Scientist: The target is a DUF4411 family protein from an unclassified Cenarchaeum.

Target sequence: MGLVDYWLDSNVFIEGEKWGGPYWLYPVPRFWISLNHMSDVGLLACPSMIYAELQDSRDGQPSWARERKKAGMFMDPDVAVQQEFQNICAYMIECYADNQYRRRFLDRAEPWVIAHALGQGGMVVTHKPREPKTVSRVKIQDVCAHFGVRCIDVEQMFQYHGLSYT

Starting minibinder: MSMEEFKRRTARLVERGDESGAEKLFFKRFLSLWKKLMKVSRKGGKDSDKEWDRTFQELLDLLNELGKVRKEFKRLRRRRRR

In silico complex, binder last:
Amino acid sequence: MGLVDYWLDSNVFIEGEKWGGPYWLYPVPRFWISLNHMSDVGLLACPSMIYAELQDSRDGQPSWARERKKAGMFMDPDVAVQQEFQNICAYMIECYADNQYRRRFLDRAEPWVIAHALGQGGMVVTHKPREPKTVSRVKIQDVCAHFGVRCIDVEQMFQYHGLSYT
Amino acid sequence: MSMEEFKRRTARLVERGDESGAEKLFFKRFLSLWKKLMKVSRKGGKDSDKEWDRTFQELLDLLNELGKVRKEFKRLRRRRRR
């Protein structure tokens, strides 16, 4: 397996469905064609923790997630990634107030996306965030900046590779 | 499975030198705890905060145990080479 360049946050998929169209449409929207291509050639991946979040959905797991799991898009953390997750936890405990926003960051897939980028290389990909209404909310971009991890949006990722997504 | 039972099963796998089995068991337990943490987060409230803290600490303890287990497998591999 070549090196993964891009580690995708879960909000890429949520906003991708809204922005690019739902995966189950026929023909499949360009967004999903481009994303699947990058996954198939080994350029992007997701932590398996994102897949676990999707399994916990009350509406059932989306068919695209099952298809992409079979295709190898969701990767388990290795030792290096697990050590980086511990480092992120230590940073959050030291530097962020003990409140619901810190807890929500730690019990979602976001720190695992960063941990994979730190432990296995690459950059974090998230959807361009809307300005949050709450100043106490933990921003993935701020945590990435602390650890020196590049954080880009999905449009930048596609642009780097000349892929059509609309 | 309780944490004590999990530790006993892991110790037996280490004694047998079954590193693959130990890694699979750790990941299965890790995922279970992380999913539990996610569900506790959705409940909210003061009692949920205490349960969250206990669950998160259990997750951190599991990661520390994995580190110890991996060191033990490395030690066992060195003894076999001698």
């Amino acid at each position: 397996m070549g090196l993964v360049d891009y580690w995708l946050d879960s909000n890429v998929f949520i906003e991708g469905e809204k922005w690019g169209g739902p995966y189950w449409l026929y023909p499949v929207p360009r967004f999903w064609i481009s994303l699947n291509h990058m996954s198939d050639v080994g350029l992007l991946a997701c932590p398996s923790m994102i897949y676990a979040e999707l399994q916990d959905s009350r509406d059932g797991q989306p068919s695209w997630a099952r298809e992409r799991k079979k295709a190898g898009m969701f990767m388990d953390p290795d030792v290096a990634v697990q050590q980086e997750f511990q480092n992120i936890c230590a940073y959050m405990i030291e530097c962020y107030a003990d409140n619901q926003y810190r807890r929500r960051f730690l019990d979602r897939a976001e720190p695992w996306v960063i941990a994979h980028a730190l432990g296995q290389g690459g950059m974090v990909v998230t959807h361009k965030p809307r300005e949050p209404k709450t100043v106490s909310r933990v921003k993935i971009q701020d945590v990435c900046a602390h650890f020196g991890v590049r954080c880009i949006d999905v449009e930048q990722m596609f642009q780097y590779h000349g892929l059509s997504y609309t | 499975m309780s944490m004590e039972e999990f530790k006993r099963r892991t110790a037996r796998l280490v004694e047998r030198g079954d590193e693959s089995g130990a890694e699979k068991l750790f990941f299965k337990r890790f995922l279970s705890l992380w999913k539990k943490l996610m569900k506790v987060s959705r409940k909210g409230g003061k009692d949920s905060d205490k349960e969250w803290d206990r669950t998160f600490q259990e997750l951190l303890d599991l990661l520390n145990e994995l580190g110890k287990v991996r060191k033990e497998f490395k030690r066992l591999r060195r003894r076999r080479r001698r």

All structures and binding changes here are computed, and none is confirmed by measurement.

What happens with Leu31 to Met plus Trp34 to Arg, in the binder's second helix?

Colleague: That mutant is expected to be a weaker binder. Met31 keeps touching the target's Met49 and adds Ala52. But Trp34 lies across a broad target patch including Met49, Ala52, Glu53 and Trp112, and arginine retains only Met49. Losing the wide ring is the likelier cause, though the mutations come together. The starting design remains the current lead.

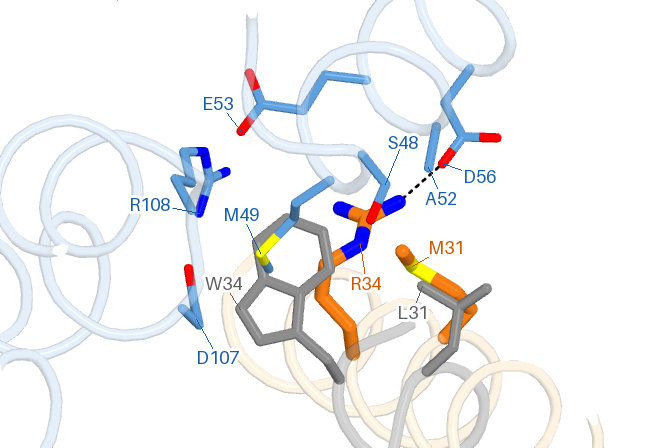
Trp34 to Arg and Leu31 to Met near the target's Met49, Ala52 and Glu53, with old side chains gray, new ones orange and target residues blue. Here and below, any dashes link polar atoms that lie close in one sampled model; the discussion ignores those that don't recur across predictions.

Scientist: And Glu23 to Ala, earlier in that helix?

Colleague: It is predicted to stabilize the complex greatly and becomes the current lead. Glu23 has no steady contact, whereas alanine rests against the target's Asp78 and its backbone hydrogen-bonds to Gln82. The binder's Leu66 also gains contact with the target's Val79. Removing a negative charge near Asp78 may let the helix settle closer.

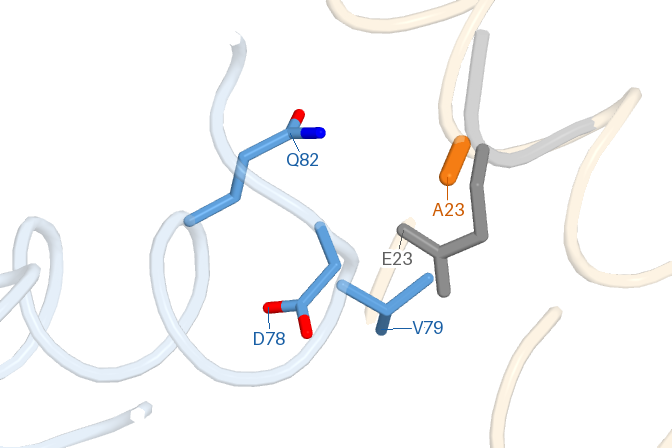
Glu23 to Ala by the target's Asp78, Val79 and Gln82, with the old binder overlaid on the new pose.

Scientist: What about Leu66 to His, in the third helix?

Colleague: A much weaker binder is expected. Leucine packs against the target's Val79 and Gln82, while histidine hydrogen-bonds to Gln82 and leaves Val79. That polar bond seems a poor trade for nonpolar contact.

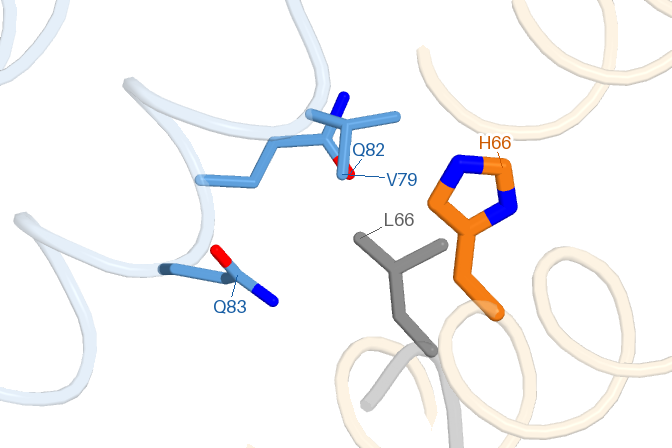
Leu66 to His beside the target's Val79, Gln82 and Gln83.

Scientist: And Leu66 to Asn?

Colleague: This is also predicted to destabilize the complex severely. The smaller amide makes the same trade, bonding to the target's Gln82 and abandoning Val79. That points to lost hydrophobic packing more than to histidine's shape.

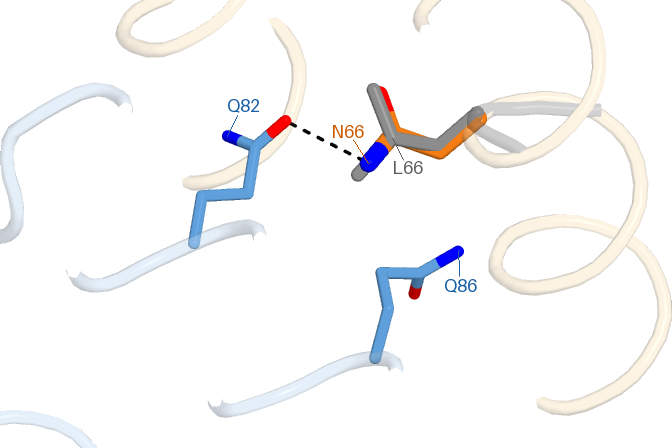
Leu66 to Asn near the target's Gln82 and Gln86, with the old binder overlaid on the new pose.

Scientist: How do Phe27 to Leu and Arg42 to Lys fare, both in the second helix?

Colleague: The mutant is expected to bind far more weakly. Lys42 preserves the salt bridge to the target's Asp56. Leu27 still touches the target's Asp76 and Pro77 but misses Met49 and Gln82, so I suspect the missing ring. The current lead stands.

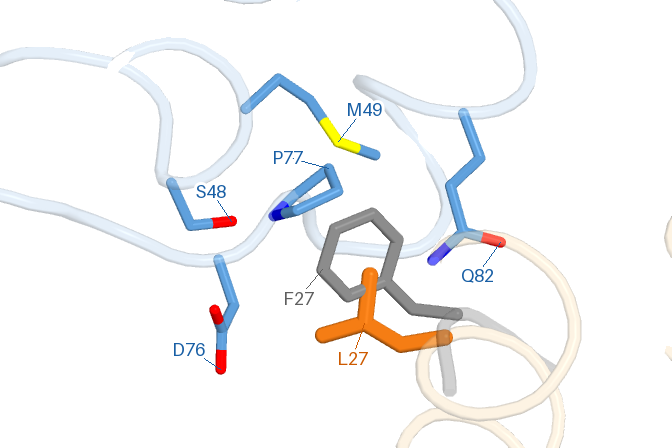
Phe27 to Leu among the target's Met49, Asp76, Pro77 and Gln82.

Scientist: Take Met38 to Arg in the second helix, with Arg81 to Ala near the binder's end.

Colleague: A stronger binder is expected, and both carry into the current lead. Met38 touches the target's Glu53, whereas arginine forms salt bridges with Asp56 and Asp107, despite the like charge of the target's Arg108 nearby. Position 81 has no steady contact either way, so the bridges are the plausible, though unisolated, explanation.

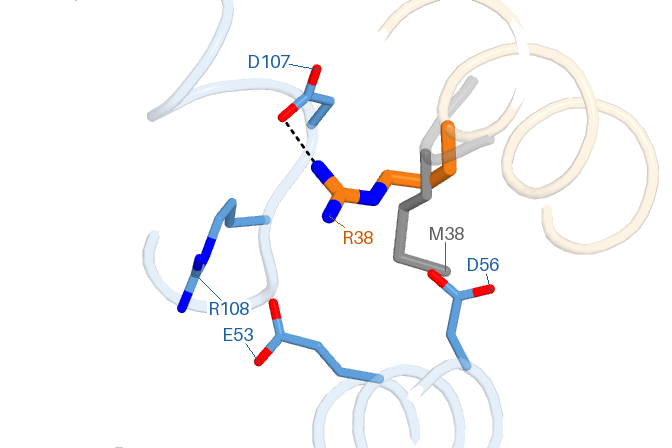
Met38 to Arg among the target's Glu53, Asp56, Asp107 and Arg108.

Scientist: What of Lys43 to Ser in the second helix and Leu63 to Gly in the third?

Colleague: Together they are predicted to destabilize the complex heavily. Neither residue at 43 engages the target. Leu63 nestles against the target's Gln82, Phe85 and Gln86, while glycine only grazes that surface. It probably leaves a gap and may loosen the helix too.

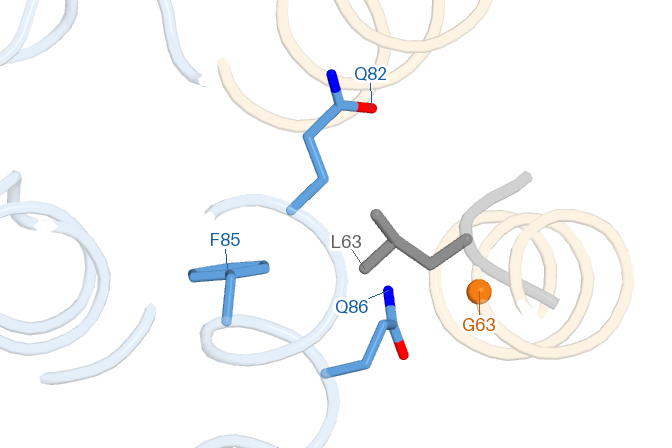
Leu63 to Gly facing the target's Gln82, Phe85 and Gln86.

Scientist: Suppose it's Phe27 to Thr with Leu63 to Ala?

Colleague: That is expected to be a far weaker binder. Thr27 hydrogen-bonds to the target's Gln82 and Pro77 backbone, but gives up Met49 and Trp112. Ala63 keeps only the target's Gln86. Both shrink a hydrophobic side chain, so either could be responsible.

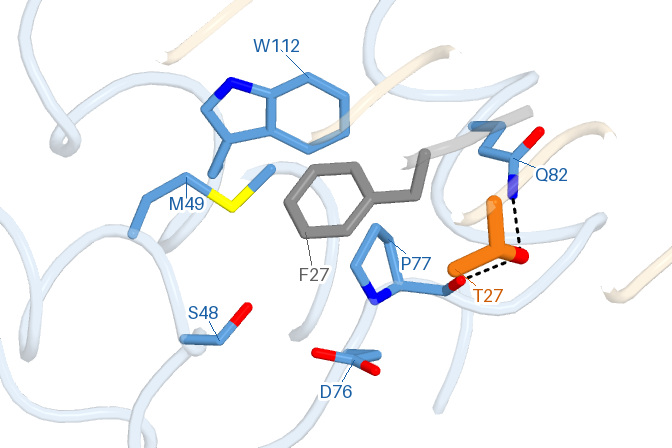
Phe27 to Thr near the target's Met49, Pro77, Gln82 and Trp112.

Scientist: What does Arg38 to Gln do alone?

Colleague: The prediction is a large destabilization. Neutral glutamine hydrogen-bonds to the backbone of the target's Asp107 but cannot make arginine's salt bridges, and the binder's Arg42 loses its bridge to Asp56 as well. This supports keeping a positive charge at 38.

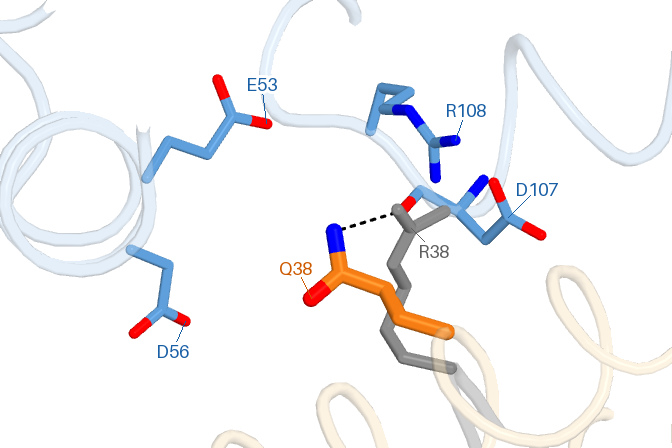
Arg38 to Gln by the target's Asp56, Asp107 and Arg108.

Scientist: And Ala23 to Trp with Leu66 to Glu?

Colleague: Much weaker binding is expected. Trp23 touches the target's Pro77, Asp78 and Val79 but loses the backbone bond to Gln82. Glu66 bonds to Gln82 and leaves Val79, as histidine and asparagine do. That may account for the drop, so tryptophan's own effect is unclear.

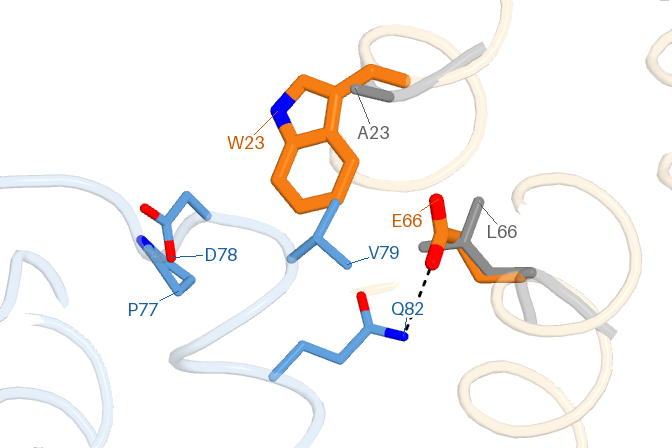
Ala23 to Trp and Leu66 to Glu around the target's Pro77, Asp78, Val79 and Gln82, with the old binder overlaid on the new pose.

Scientist: How about Lys7 to Arg in the first helix and Phe30 to Tyr in the second?

Colleague: The pair is predicted to stabilize the complex, and this becomes the current lead. Tyrosine keeps phenylalanine's packing against the target's Met49, Phe85 and Trp112 and adds a hydrogen bond to Trp112. Position 7 has no steady contact before or after. The added bond probably helps, although no mutant separates the two changes.

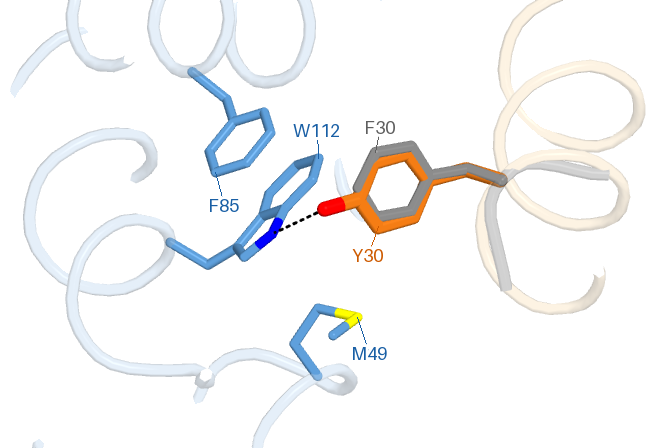
Phe30 to Tyr against the target's Met49, Phe85 and Trp112.

Scientist: What if Phe27 to Gly comes with Phe56 to Leu, in the third helix?

Colleague: The mutant is expected to be a much weaker binder. Gly27 merely brushes the target's Pro77 and Gln82, losing Met49, Asp76 and Trp112. Leu56 no longer reaches the target's Cys89 and Leu106. Both rings seem to fill space that smaller residues cannot, but their shares are unknown.

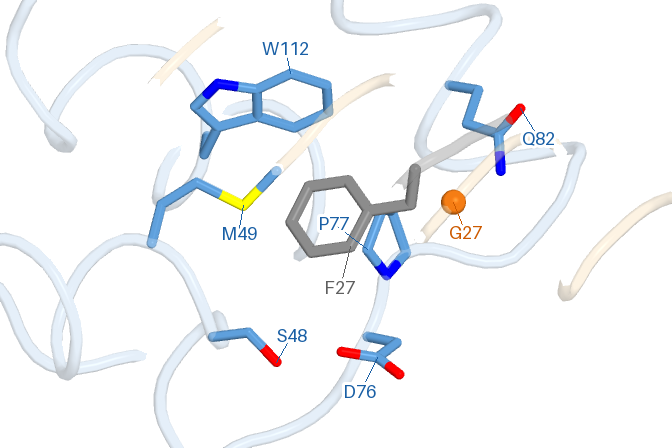
Phe27 to Gly near the target's Met49, Asp76, Pro77 and Trp112.

Scientist: And Trp52 to Asp, also in the third helix?

Colleague: It is predicted to destabilize the complex. Tryptophan lies against the target's Arg103, Leu106 and Asp107, hydrogen-bonding to Asp107. Aspartate engages only Arg103, through a salt bridge and a backbone bond. Matching that charge apparently cannot replace the broad ring.

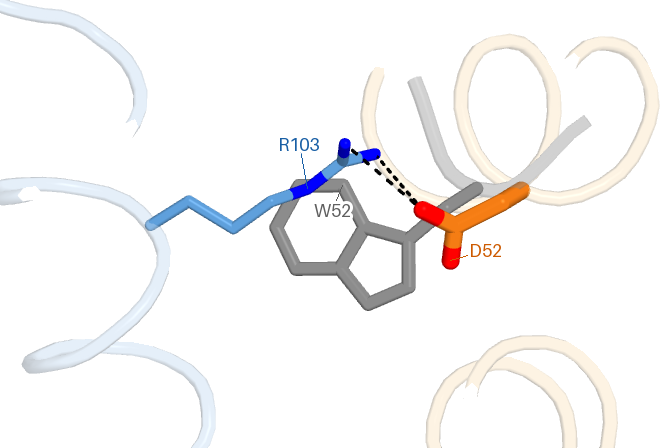
Trp52 to Asp beside the target's Arg103, with the old binder overlaid on the new pose.

Scientist: Farther along that helix, what about Arg70 to Lys?

Colleague: Predicted binding is about the same, so the current lead stays. Arginine touches the target's Val79 and Ala80, and lysine keeps Val79. Either long side chain seems to supply enough packing.

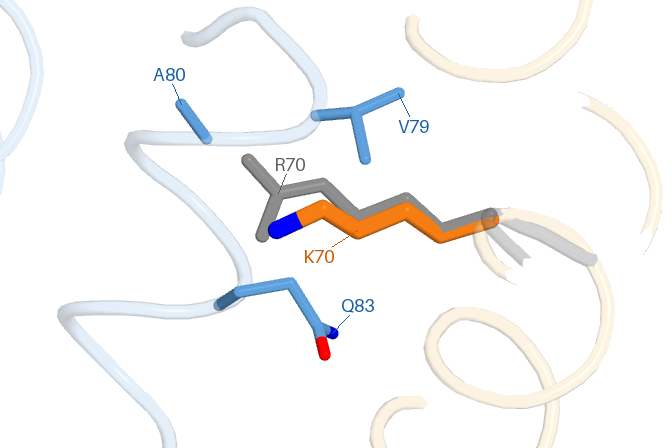
Arg70 to Lys near the target's Val79, Ala80 and Gln83.

Scientist: And Asn64 to Glu, on the same helix?

Colleague: The complex is expected to be about equally stable, and Asn64 is retained. Both residues hydrogen-bond to the target's Gln86, whose amide can pair with a neutral or a charged partner.

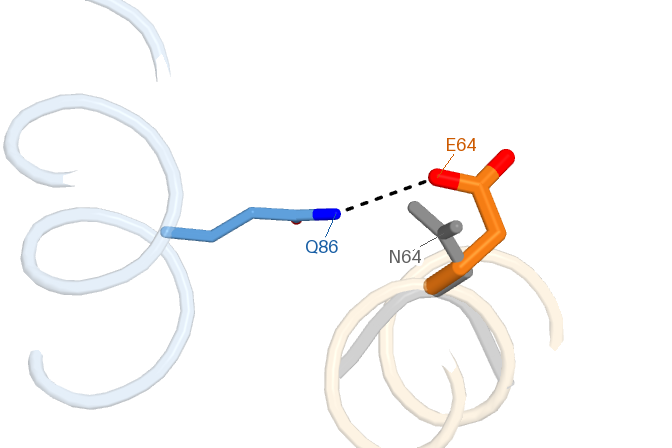
Asn64 to Glu beside the target's Gln86.

Scientist: What comes of Glu19 to Gly, in the second helix, with Leu63 to Val?

Colleague: A weaker binder is expected. Gly19 nearly loses glutamate's contact with the target's Val79. Val63 holds the target's Phe85 and Gln86 but loses Gln82 and the backbone bond to Gln83. Shorter reach at either position could contribute.

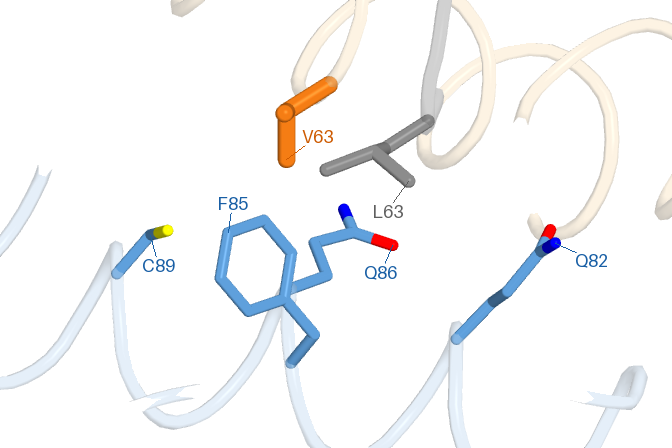
Leu63 to Val near the target's Gln82, Phe85, Gln86 and Cys89.

Scientist: How about Tyr30 to Lys with Arg70 to Gln?

Colleague: These are predicted to destabilize the complex sharply. Lys30 bonds to the target's Gln82 and still touches Trp112, but loses Met49, Phe85 and the bond to Trp112. Gln70 keeps the target's Val79, as the tolerated lysine does. I therefore suspect the charge replacing a ring in the hydrophobic patch.

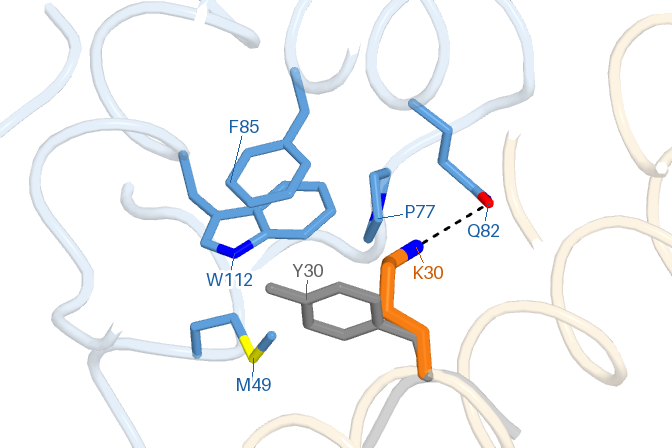
Tyr30 to Lys among the target's Met49, Gln82, Phe85 and Trp112.

Scientist: And Ser41 to Tyr, in the second helix, with Arg70 to Lys?

Colleague: Little change in binding is predicted, so neither is kept. Tyr41 exchanges serine's hydrogen bond to the target's Asp107 for packing against Arg104, and Lys70 again touches Val79. Since Lys70 is neutral alone, the exchange at 41 looks roughly even.

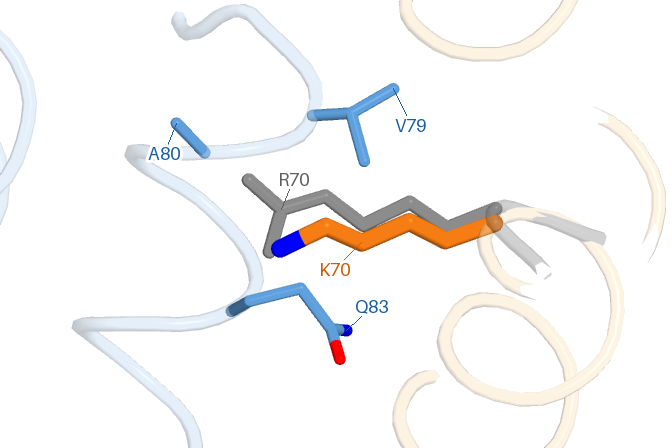
Arg70 to Lys next to the target's Val79, Ala80 and Gln83.

Scientist: Which design comes out best overall?

Colleague: The one carrying Lys7 to Arg, Glu23 to Ala, Phe30 to Tyr, Met38 to Arg and Arg81 to Ala. It is expected to be a far stronger binder than the start, and its interface is predicted with confidence.

Final sequence: MSMEEFRRRTARLVERGDESGAAKLFFKRYLSLWKKLRKVSRKGGKDSDKEWDRTFQELLDLLNELGKVRKEFKRLRRRRAR

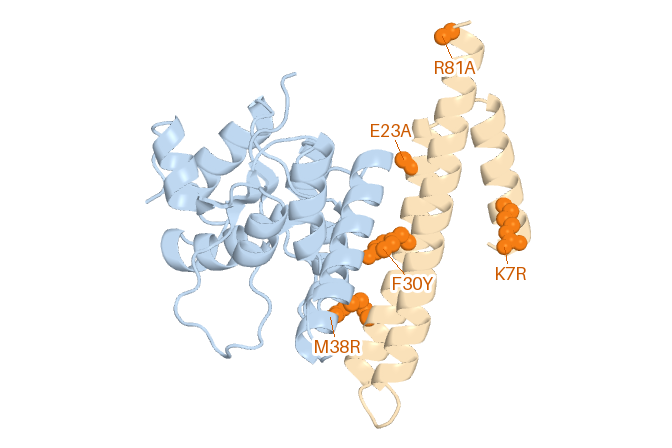
The final complex, with the target pale blue, the binder pale orange and side chains that differ from the start as orange spheres.

Scientist: So what does this target want from a binder?

Colleague: The predictions favor broad hydrophobic packing from the second and third helices. The binder's Phe27, Tyr30 and Trp34 cover the target's Met49 region, with Tyr30 also bonding to Trp112. The binder's Trp52 and Phe56 meet the target's Leu106, while leucines at binder positions 63 and 66 fit the stretch from the target's Val79 to Gln86. The evidence for 52 and 66 comes from single mutations, and for the others from pairs.

They also favor small, uncharged alanine at binder position 23, beside the target's Asp78, and arginine at 38, between the target's Asp56 and Asp107. Binder positions 41, 64 and 70 tolerate the alternatives described. Avoid shrinking the large hydrophobic side chains or trading their packing for a polar bond. An added hydrogen bond looks most useful when the packing stays intact.